# Fitting an antibody to a RidA family protein

The surface this antibody covered on its target, a RidA family protein, joined a strand near the N terminus, one face of a helix and several loops, mixing charged and nonpolar side chains.

Target: MMERYDVGPRMSEMTVHNKVAYLSGQIPEDTSQDITGQTRQVLAEIDKLLALVASDRQHVLRAEVFLADIADFDGMNKAWDEWVVEGATPARATFEAKLAHAEWKVEIVITAAVP

Starting antibody Fv: VH: QVQLPESGPRLVKPSETLSLTCSVSGESISSSRVIWTWIRQHPGKGLEWIGNILSNGFTLYSPSLKTRLTISIDTSKNQFYLRLNSATAADTAVYYCAREGLEPVEGIYKHYGVGVWGQGTTVTVSS VL: DIVMTQSPLSLPVTPGEPASISCRSSQSLARYNRNTKLDWYLQKPGQSPQLLIYLVSNRLSGVPDRFSGSGSGTYFTLKISRVEAEDVGVYYCMQSMYPSYTFGQGTKVEIK

Predicted starting complex, target first:
């Protein structure tokens, strides 16, 4: 059964199929914060979405991190390292990309298992 | 029918901890896609959201209460709890527990409002 | 915090006449590619609040079709096409787009 969460006219916030959750790109709400603060907001929203389907950060399979400026890599990792669970880190890739809004420093795309 | 009776002391002394229990019946508190919520109603100020908890223990708190606030869940008792430390007269209110759920239609889950409310319990903070 | 401002705060009505309540947010509730989480509640005298409208315009099952919601951005409206005596109480809008989630101050609807 395919499940869709917060379906809008152009996209859904999250979809689930065959016990895999696919999150839309998560972005910071308070863009006045530095890269570490923006990353913490994004990770908190990811936690909330995963909890809705009885998943959590230990079940993240794939993480794609997009930075507006690759020089922010260490600042992003400060928040990331606080968030991940030892022994249950996801398959992660980090890229530099021009994001859809200039004020966003980070966007994260998550794929996770649903237990 | 889901029911959410609140229980706890009706009178709390200033500086002490306000503690309330929501006992959930008619549904497992472990249900996924359900957000368990505390809301209070002040005389003359209306409704104030306090915070949420999900069955896996994830919480979200009102920033103004965050430093004094703990919301917890006990799935074996089918209950969730509110603890508010260092109570003051400003914490006098009717306290509601509530259920906010995602309503599926053919595999589509929409976030929607707080659909089930307890009857409310009045807590007075006074010497 | 997002402040939700309701108008009017008191609304005396004659049964059978229409009623309109507005709710204005201190910042836009439109979020990139997201539904707007703006809800309406009624608290009848002596009762707990009850949900009427969610996501701006969706009536909860069992809510009469004389209730309708509309709006976008910073301005939202609840309309009652023909007020009935059972509609008296305090109406609240609520946003749950951004923590802290916040309610309007309430609109008391009463029979004049």
């Amino acid at each position: 059964m395919m499940e869709r969460y917060d379906v809008g006219p152009r996209m859904s916030e999250m979809t689930v199929h065959n016990k895999v959750a696919y999150l839309s790109g998560q972005i910071p709400e308070d863009t006045s914060q530095d890269i570490t603060g923006q990353t913490r907001q994004v990770l908190a929203e990811i936690d909330k979405l995963l909890a809705l389907v009885a998943s959590d950060r230990q079940h993240v399979l794939r993480a794609e991190v997009f930075l507006a400026d690759i020089a922010d890599f260490d600042g992003m990792n400060k928040a990331w390292d606080e968030w991940v669970v030892e022994g249950a880190t996801p398959a992660r890739a980090t890229f530099e990309a021009k994001l859809a809004h200039a004020e966003w420093k980070v966007e994260i795309v998550i794929t996770a298992a649903v237990p | 029918q889901v029911q959410l009776p609140e229980s706890g002391p009706r009178l709390v002394k200033p500086s002490e901890t306000l503690s309330l229990t929501c006992s959930v019946s008619g549904e497992s508190i472990s249900s996924s896609r359900v957000i368990w919520t505390w809301i209070r109603q002040h005389p003359g100020k209306g409704l104030e959201w306090i915070g949420n908890i999900l069955s896996n223990g994830f919480t979200l708190y009102s920033p103004s209460l965050k430093t004094r606030l703990t919301i917890s869940i006990d799935t074996s008792k089918n209950q969730f709890y509110l603890r508010l430390n260092s109570a003051t007269a400003a914490d006098t209110a009717v306290y509601y527990c509530a259920r906010e759920g995602l309503e599926p239609v053919e595999g589509i889950y929409k976030h929607y409002g707080v659909g089930v409310w307890g009857q409310g319990t009045t807590v007075t903070v006074s010497s | 915090d997002i402040v939700m401002t309701q108008s009017p705060l008191s609304l005396p009505v004659t049964p059978g006449e229409p009623a309109s309540i507005s709710c204005r947010s201190s910042q836009s509730l439109a979020r990139y590619n997201r539904n707007t989480k703006l809800d309406w509640y009624l608290q009848k005298p002596g009762q707990s609040p009850q949900l009427l409208i969610y996501l701006v315009s969706n009536r909860l099952s069992g809510v009469p079709d004389r209730f309708s919601g509309s709006g976008s951005g910073t301005y939202f409206t609840l309309k009652i096409s023909r007020v009935e005596a059972e509609d008296v109480g305090v109406y609240y809008c609520m946003q749950s787009m951004y923590p802290s989630y916040t309610f309007g101050q309430g609109t008391k609807v009463e029979i004049k």

All structures and outcomes here were computed, and none was checked by experiment. H: and L: mark the antibody's heavy and light chains, each numbered sequentially, while residues without a prefix belong to the target. Each step was made on the best design so far, called the reference, and compared with it.

## Step 1: S to P at L:100

Swapping S to P at position L:100 left predicted binding about the same. Neither residue held a steady target contact from this spot in CDR-L3, so serine stayed with little to separate the two.

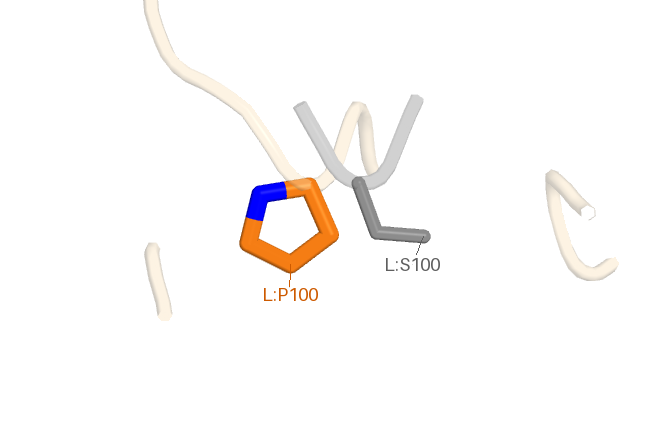
S to P at L:100, old side chain gray and new orange, with no target residue (blue in other close-ups) near enough to draw. Only one of the repeated predictions is pictured each time, with dashes for its possible hydrogen bonds; the description keeps to bonds found in a majority of the models.

## Step 2: R to F at L:31

R to F at position L:31 came out level in the prediction and was not kept. This CDR-L1 residue traded a salt bridge with E29 for packing against I27 and E29, while L:R34 gained a hydrogen bond to Q26. The gains may have offset the loss.

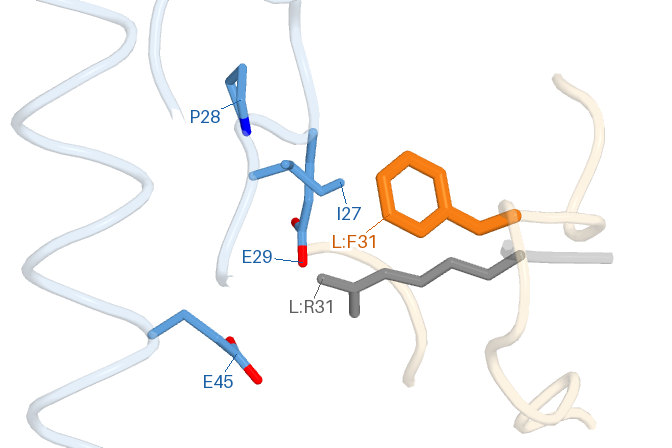
R to F at L:31, beside I27, P28, E29 and E45.

## Step 3: Y to M at H:109

With Y to M at position H:109, predicted affinity decreased. The CDR-H3 tyrosine had lain against E3 and Y5, hydrogen bonding to E3 and pairing its backbone with R4 and D6. Methionine lay against M1 and E3 and paired with M2 and R4, and H:G107 lost its backbone bond to R4. This slip along the strand probably explained the cost, and tyrosine stayed.

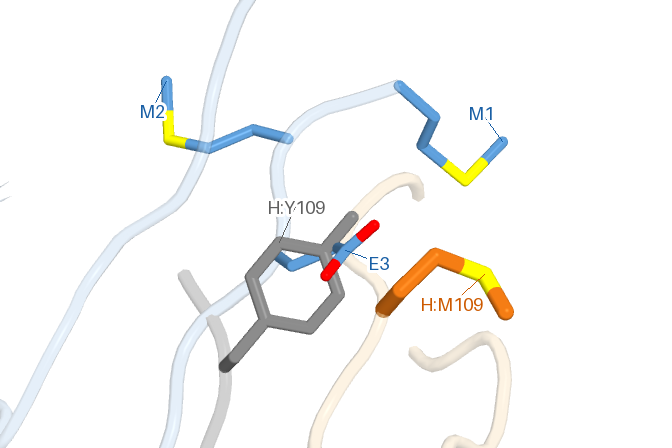
Y to M at H:109 near M1, M2 and E3, with the old binder laid onto the new pose.

## Step 4: Y to W at L:101

Y to W at position L:101 made little predicted difference and was dropped. The CDR-L3 tyrosine's hydrogen bond to K48 disappeared, and tryptophan found no lasting contact, suggesting that the bond was dispensable.

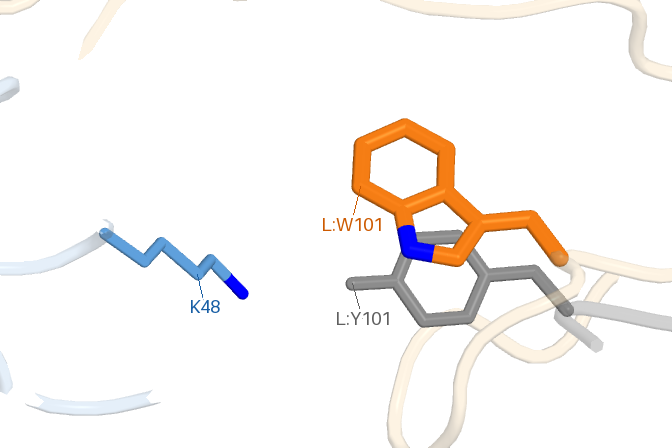
Y to W at L:101, beside K48.

## Step 5: Y to F at H:109

Predicted affinity held steady after Y to F at position H:109. Lacking a hydroxyl, phenylalanine lost the hydrogen bond to E3, but it rested against E3, R4 and Y5 and preserved the backbone pairing. The hydroxyl apparently added little. The reference was unchanged.

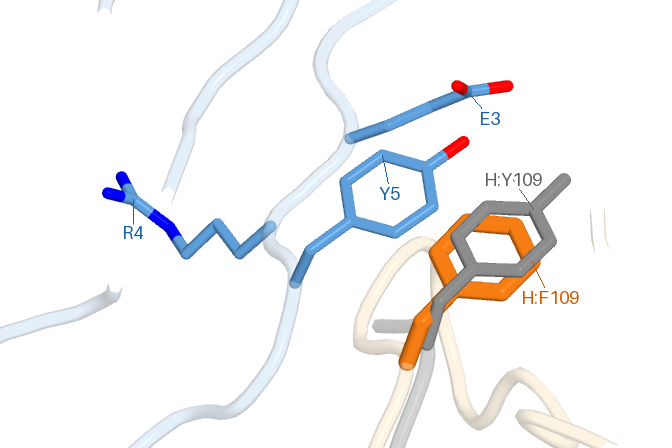
Y to F at H:109, with E3, R4 and Y5.

## Step 6: Y to W at L:32

Y to W at position L:32 was expected neither to help nor to hurt, and was set aside. Tyrosine had touched W104, and the larger ring also reached A100 and H101. Elsewhere, H:Y109 lost its hydrogen bond to E3. Wider coverage brought no evident net benefit.

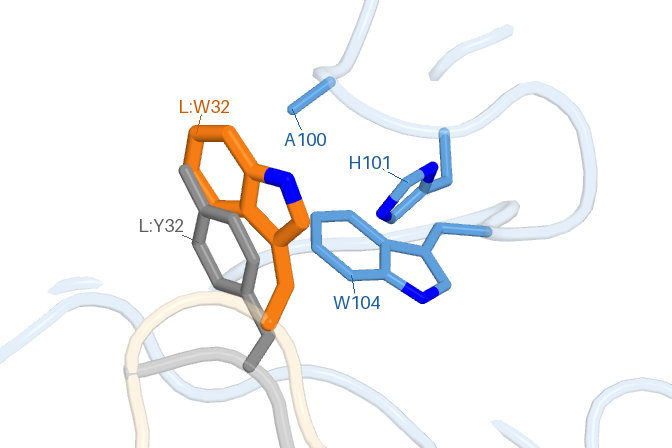
Y to W at L:32, near A100, H101 and W104.

## Step 7: S to G at H:32, G to A at H:107, K to R at H:110, Y to L at L:101

Together, S to G at position H:32, G to A at H:107, K to R at H:110 and Y to L at L:101 roughly tied with the reference in the prediction. Alanine kept the backbone bond to R4 and added packing against E3. The other new residues made no stable contact, giving up glancing touches at H:32 and H:110 and the K48 hydrogen bond at L:101. None was carried forward.

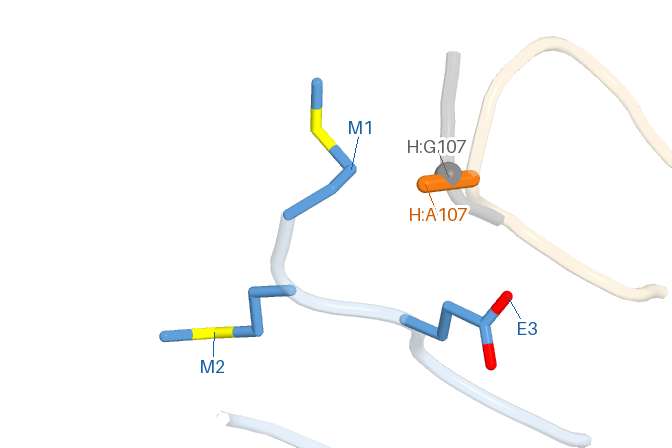
G to A at H:107, near M1, M2 and E3.

## Step 8: Y to V at H:109

Y to V at position H:109 produced similar predicted binding, so tyrosine remained. Valine lost the E3 hydrogen bond and the backbone pairing with D6, yet still paired with R4 and sat against E3 and Y5. Holding that place seemed to matter more than having a ring.

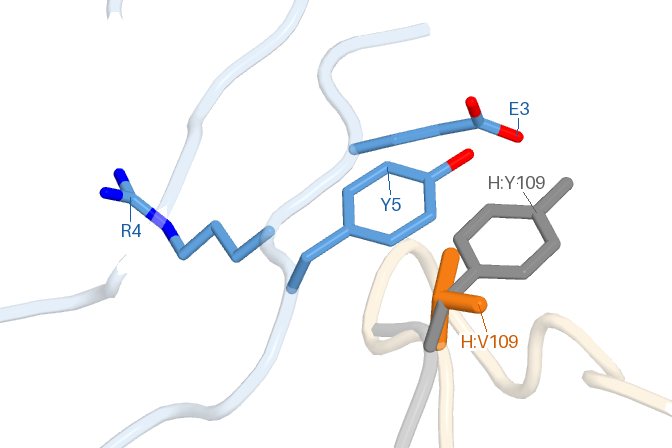
Y to V at H:109, alongside E3, R4 and Y5.

## Step 9: R to Y at L:31

The prediction hardly moved for R to Y at position L:31. The E29 salt bridge gave way to packing across I27, P28 and E29 and a hydrogen bond to the I27 backbone. Again, a ring appeared to be a fair substitute for the charge, and arginine stayed.

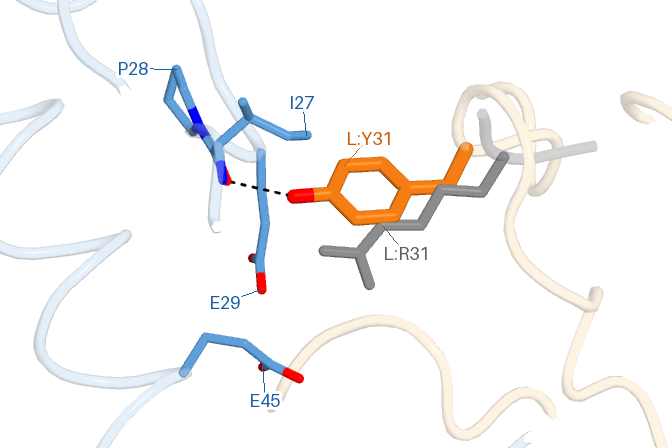
R to Y at L:31, with I27, P28, E29 and E45.

## Step 10: R to N at H:33, Y to L at L:32, R to H at L:34, K to H at L:37

Combining R to N at position H:33, Y to L at L:32, R to H at L:34 and K to H at L:37 made predicted binding far weaker. In the reference, H:R33 and L:R34 had formed salt bridges with E3 and E13 respectively, and L:Y32 had leaned on W104. The variant could not be placed reliably on the target, so its contacts were unknown. No single swap could be blamed, and all were discarded.

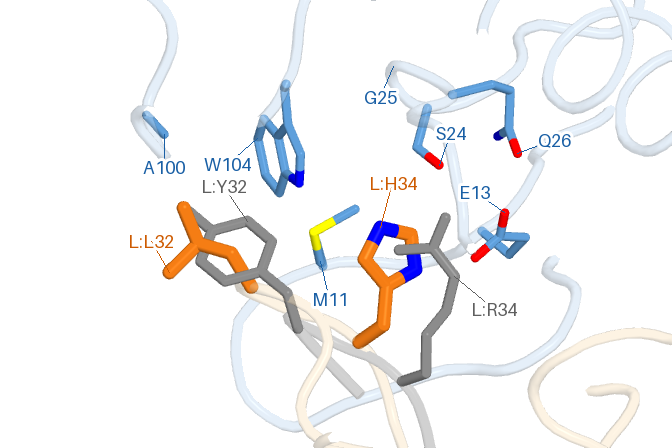
R to H at L:34 and Y to L at L:32, with target residues including M11, E13, Q26 and W104.

## Step 11: P to T at L:99

P to T at position L:99 came out ahead in the prediction and became the reference. Proline had made no steady contact, whereas threonine packed against A44 and E45. H:L60 also met K48, and the positive L:K37 no longer sat near that lysine. Removing proline's rigid ring may have let CDR-L3 settle against the helix.

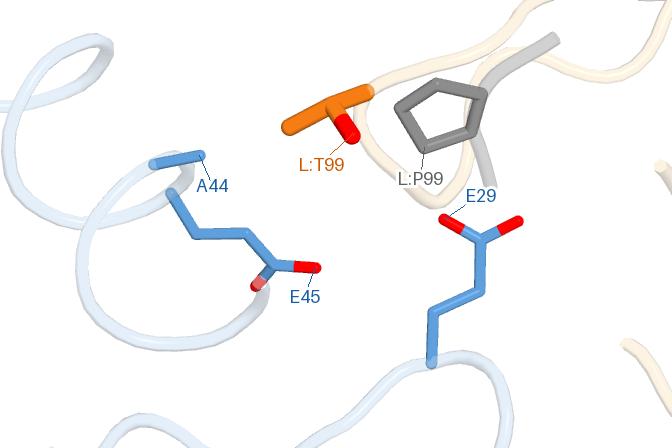
P to T at L:99 near E29, A44 and E45, with the old binder laid onto the new pose.

## Step 12: L to Y at H:54

Predicted affinity increased with L to Y at position H:54, and the swap was kept. Both residues packed against A51 and L52 from CDR-H2. The broader ring may have covered this nonpolar patch better, but the contacts did not explain the gain: L:Y101 lost its bond to K48, and L:K37 again approached that like charge.

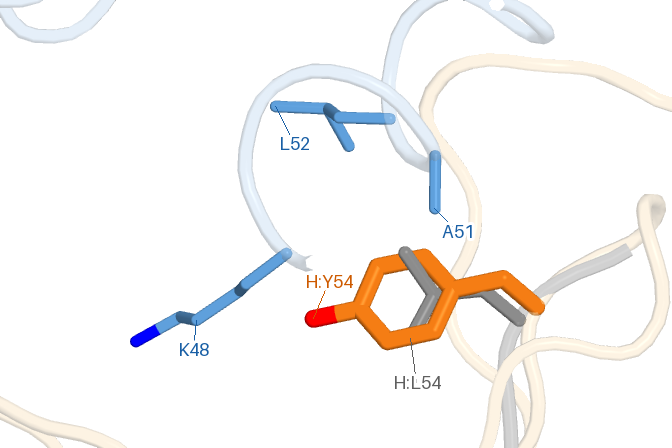
L to Y at H:54, beside K48, A51 and L52.

## Step 13: S to V at H:32, F to L at H:58, Y to I at H:109, N to E at L:33

S to V at position H:32, F to L at H:58, Y to I at H:109 and N to E at L:33 jointly gave stronger predicted binding, and all entered the reference. Valine packed against V53, where serine had only grazed L52 and A54. Leucine and isoleucine preserved their predecessors' contacts. Glutamate turned packing against R10 into a salt bridge, a plausible contributor, though no swap was tested alone.

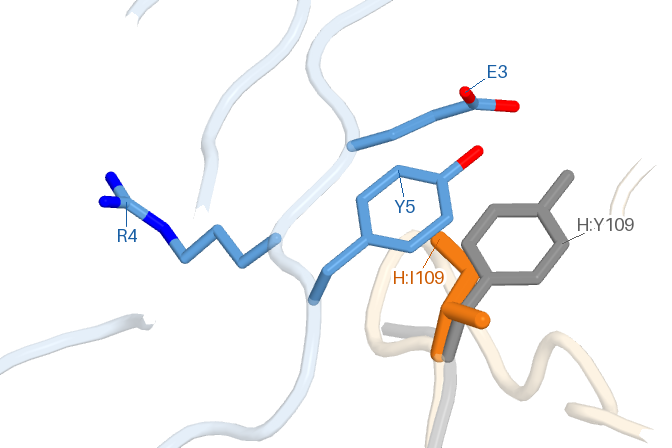
Y to I at H:109, with E3, R4 and Y5.

## Step 14: N to I at H:56

N to I at position H:56 left predicted affinity essentially unchanged and was not adopted. Isoleucine still touched A51 and exchanged a hydrogen bond to the S55 backbone for packing against A54, apparently an even trade.

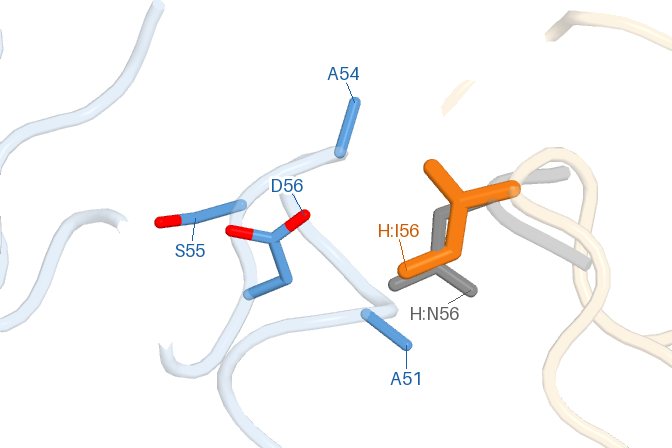
N to I at H:56, near A51, A54, S55 and D56.

## Step 15: R to G at H:33

R to G at position H:33 was expected to help, and it was kept. Glycine retained this CDR-H1 position's backbone bond to L52 but gave up the E3 salt bridge and the contacts with Y5. H:H111 replaced H:L102 against Y5 and L52, and H:Y112 reached D6. Removing the long arginine may have made room for CDR-H3 to repack.

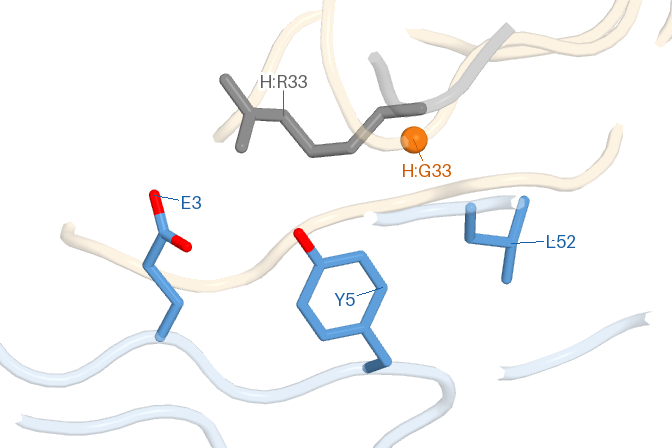
R to G at H:33, beside E3, Y5 and L52.

## The resulting design

The best design came from step 15 and finished far ahead of the start in the prediction, with a confidently modelled interface. It carried H:V32, H:G33, H:Y54, H:L58, H:I109, L:E33 and L:T99.

Final sequence: VH: QVQLPESGPRLVKPSETLSLTCSVSGESISSVGVIWTWIRQHPGKGLEWIGNIYSNGLTLYSPSLKTRLTISIDTSKNQFYLRLNSATAADTAVYYCAREGLEPVEGIIKHYGVGVWGQGTTVTVSS VL: DIVMTQSPLSLPVTPGEPASISCRSSQSLARYERNTKLDWYLQKPGQSPQLLIYLVSNRLSGVPDRFSGSGSGTYFTLKISRVEAEDVGVYYCMQSMYTSYTFGQGTKVEIK

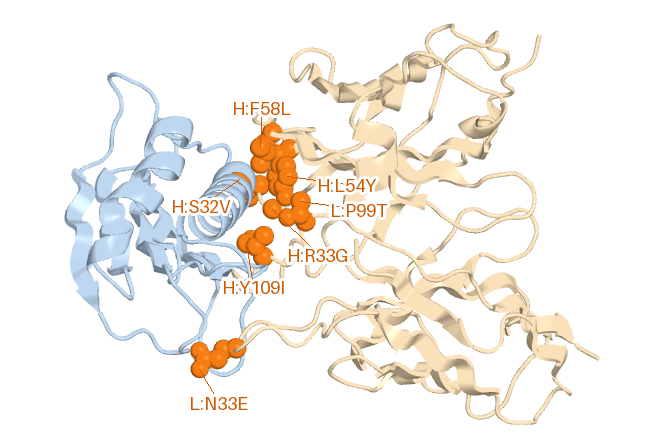
The final complex, target pale blue and binder pale orange, with side chains changed from the start as orange spheres.

## What this target wanted

Along the helix, the predictions favored hydrophobic or aromatic cover for K48, A51 and L52, supplied by H:I35, H:Y54, H:L58 and H:L60. At nearby H:33, they preferred glycine to arginine despite the lost salt bridge.

Along the strand, they favored backbone pairing with R4 through H:107 and H:109, with the H:109 side chain resting on E3 and Y5. Aromatic and beta-branched residues both served there.

On the light chain, the favored design matched charges: L:E33 with R10, L:R34 with E13 and L:K37 with D6, though none was tested separately. Either tyrosine or tryptophan suited L:32 beside W104, and L:31 accepted arginine or an aromatic ring. Threonine, which ended up hydrogen bonded to E29, was preferred to proline at L:99.

The predictions argued against methionine at H:109, which shifted the strand pairing, and against replacing H:R33 and the CDR-L1 residues L:Y32, L:R34 and L:K37 all at once.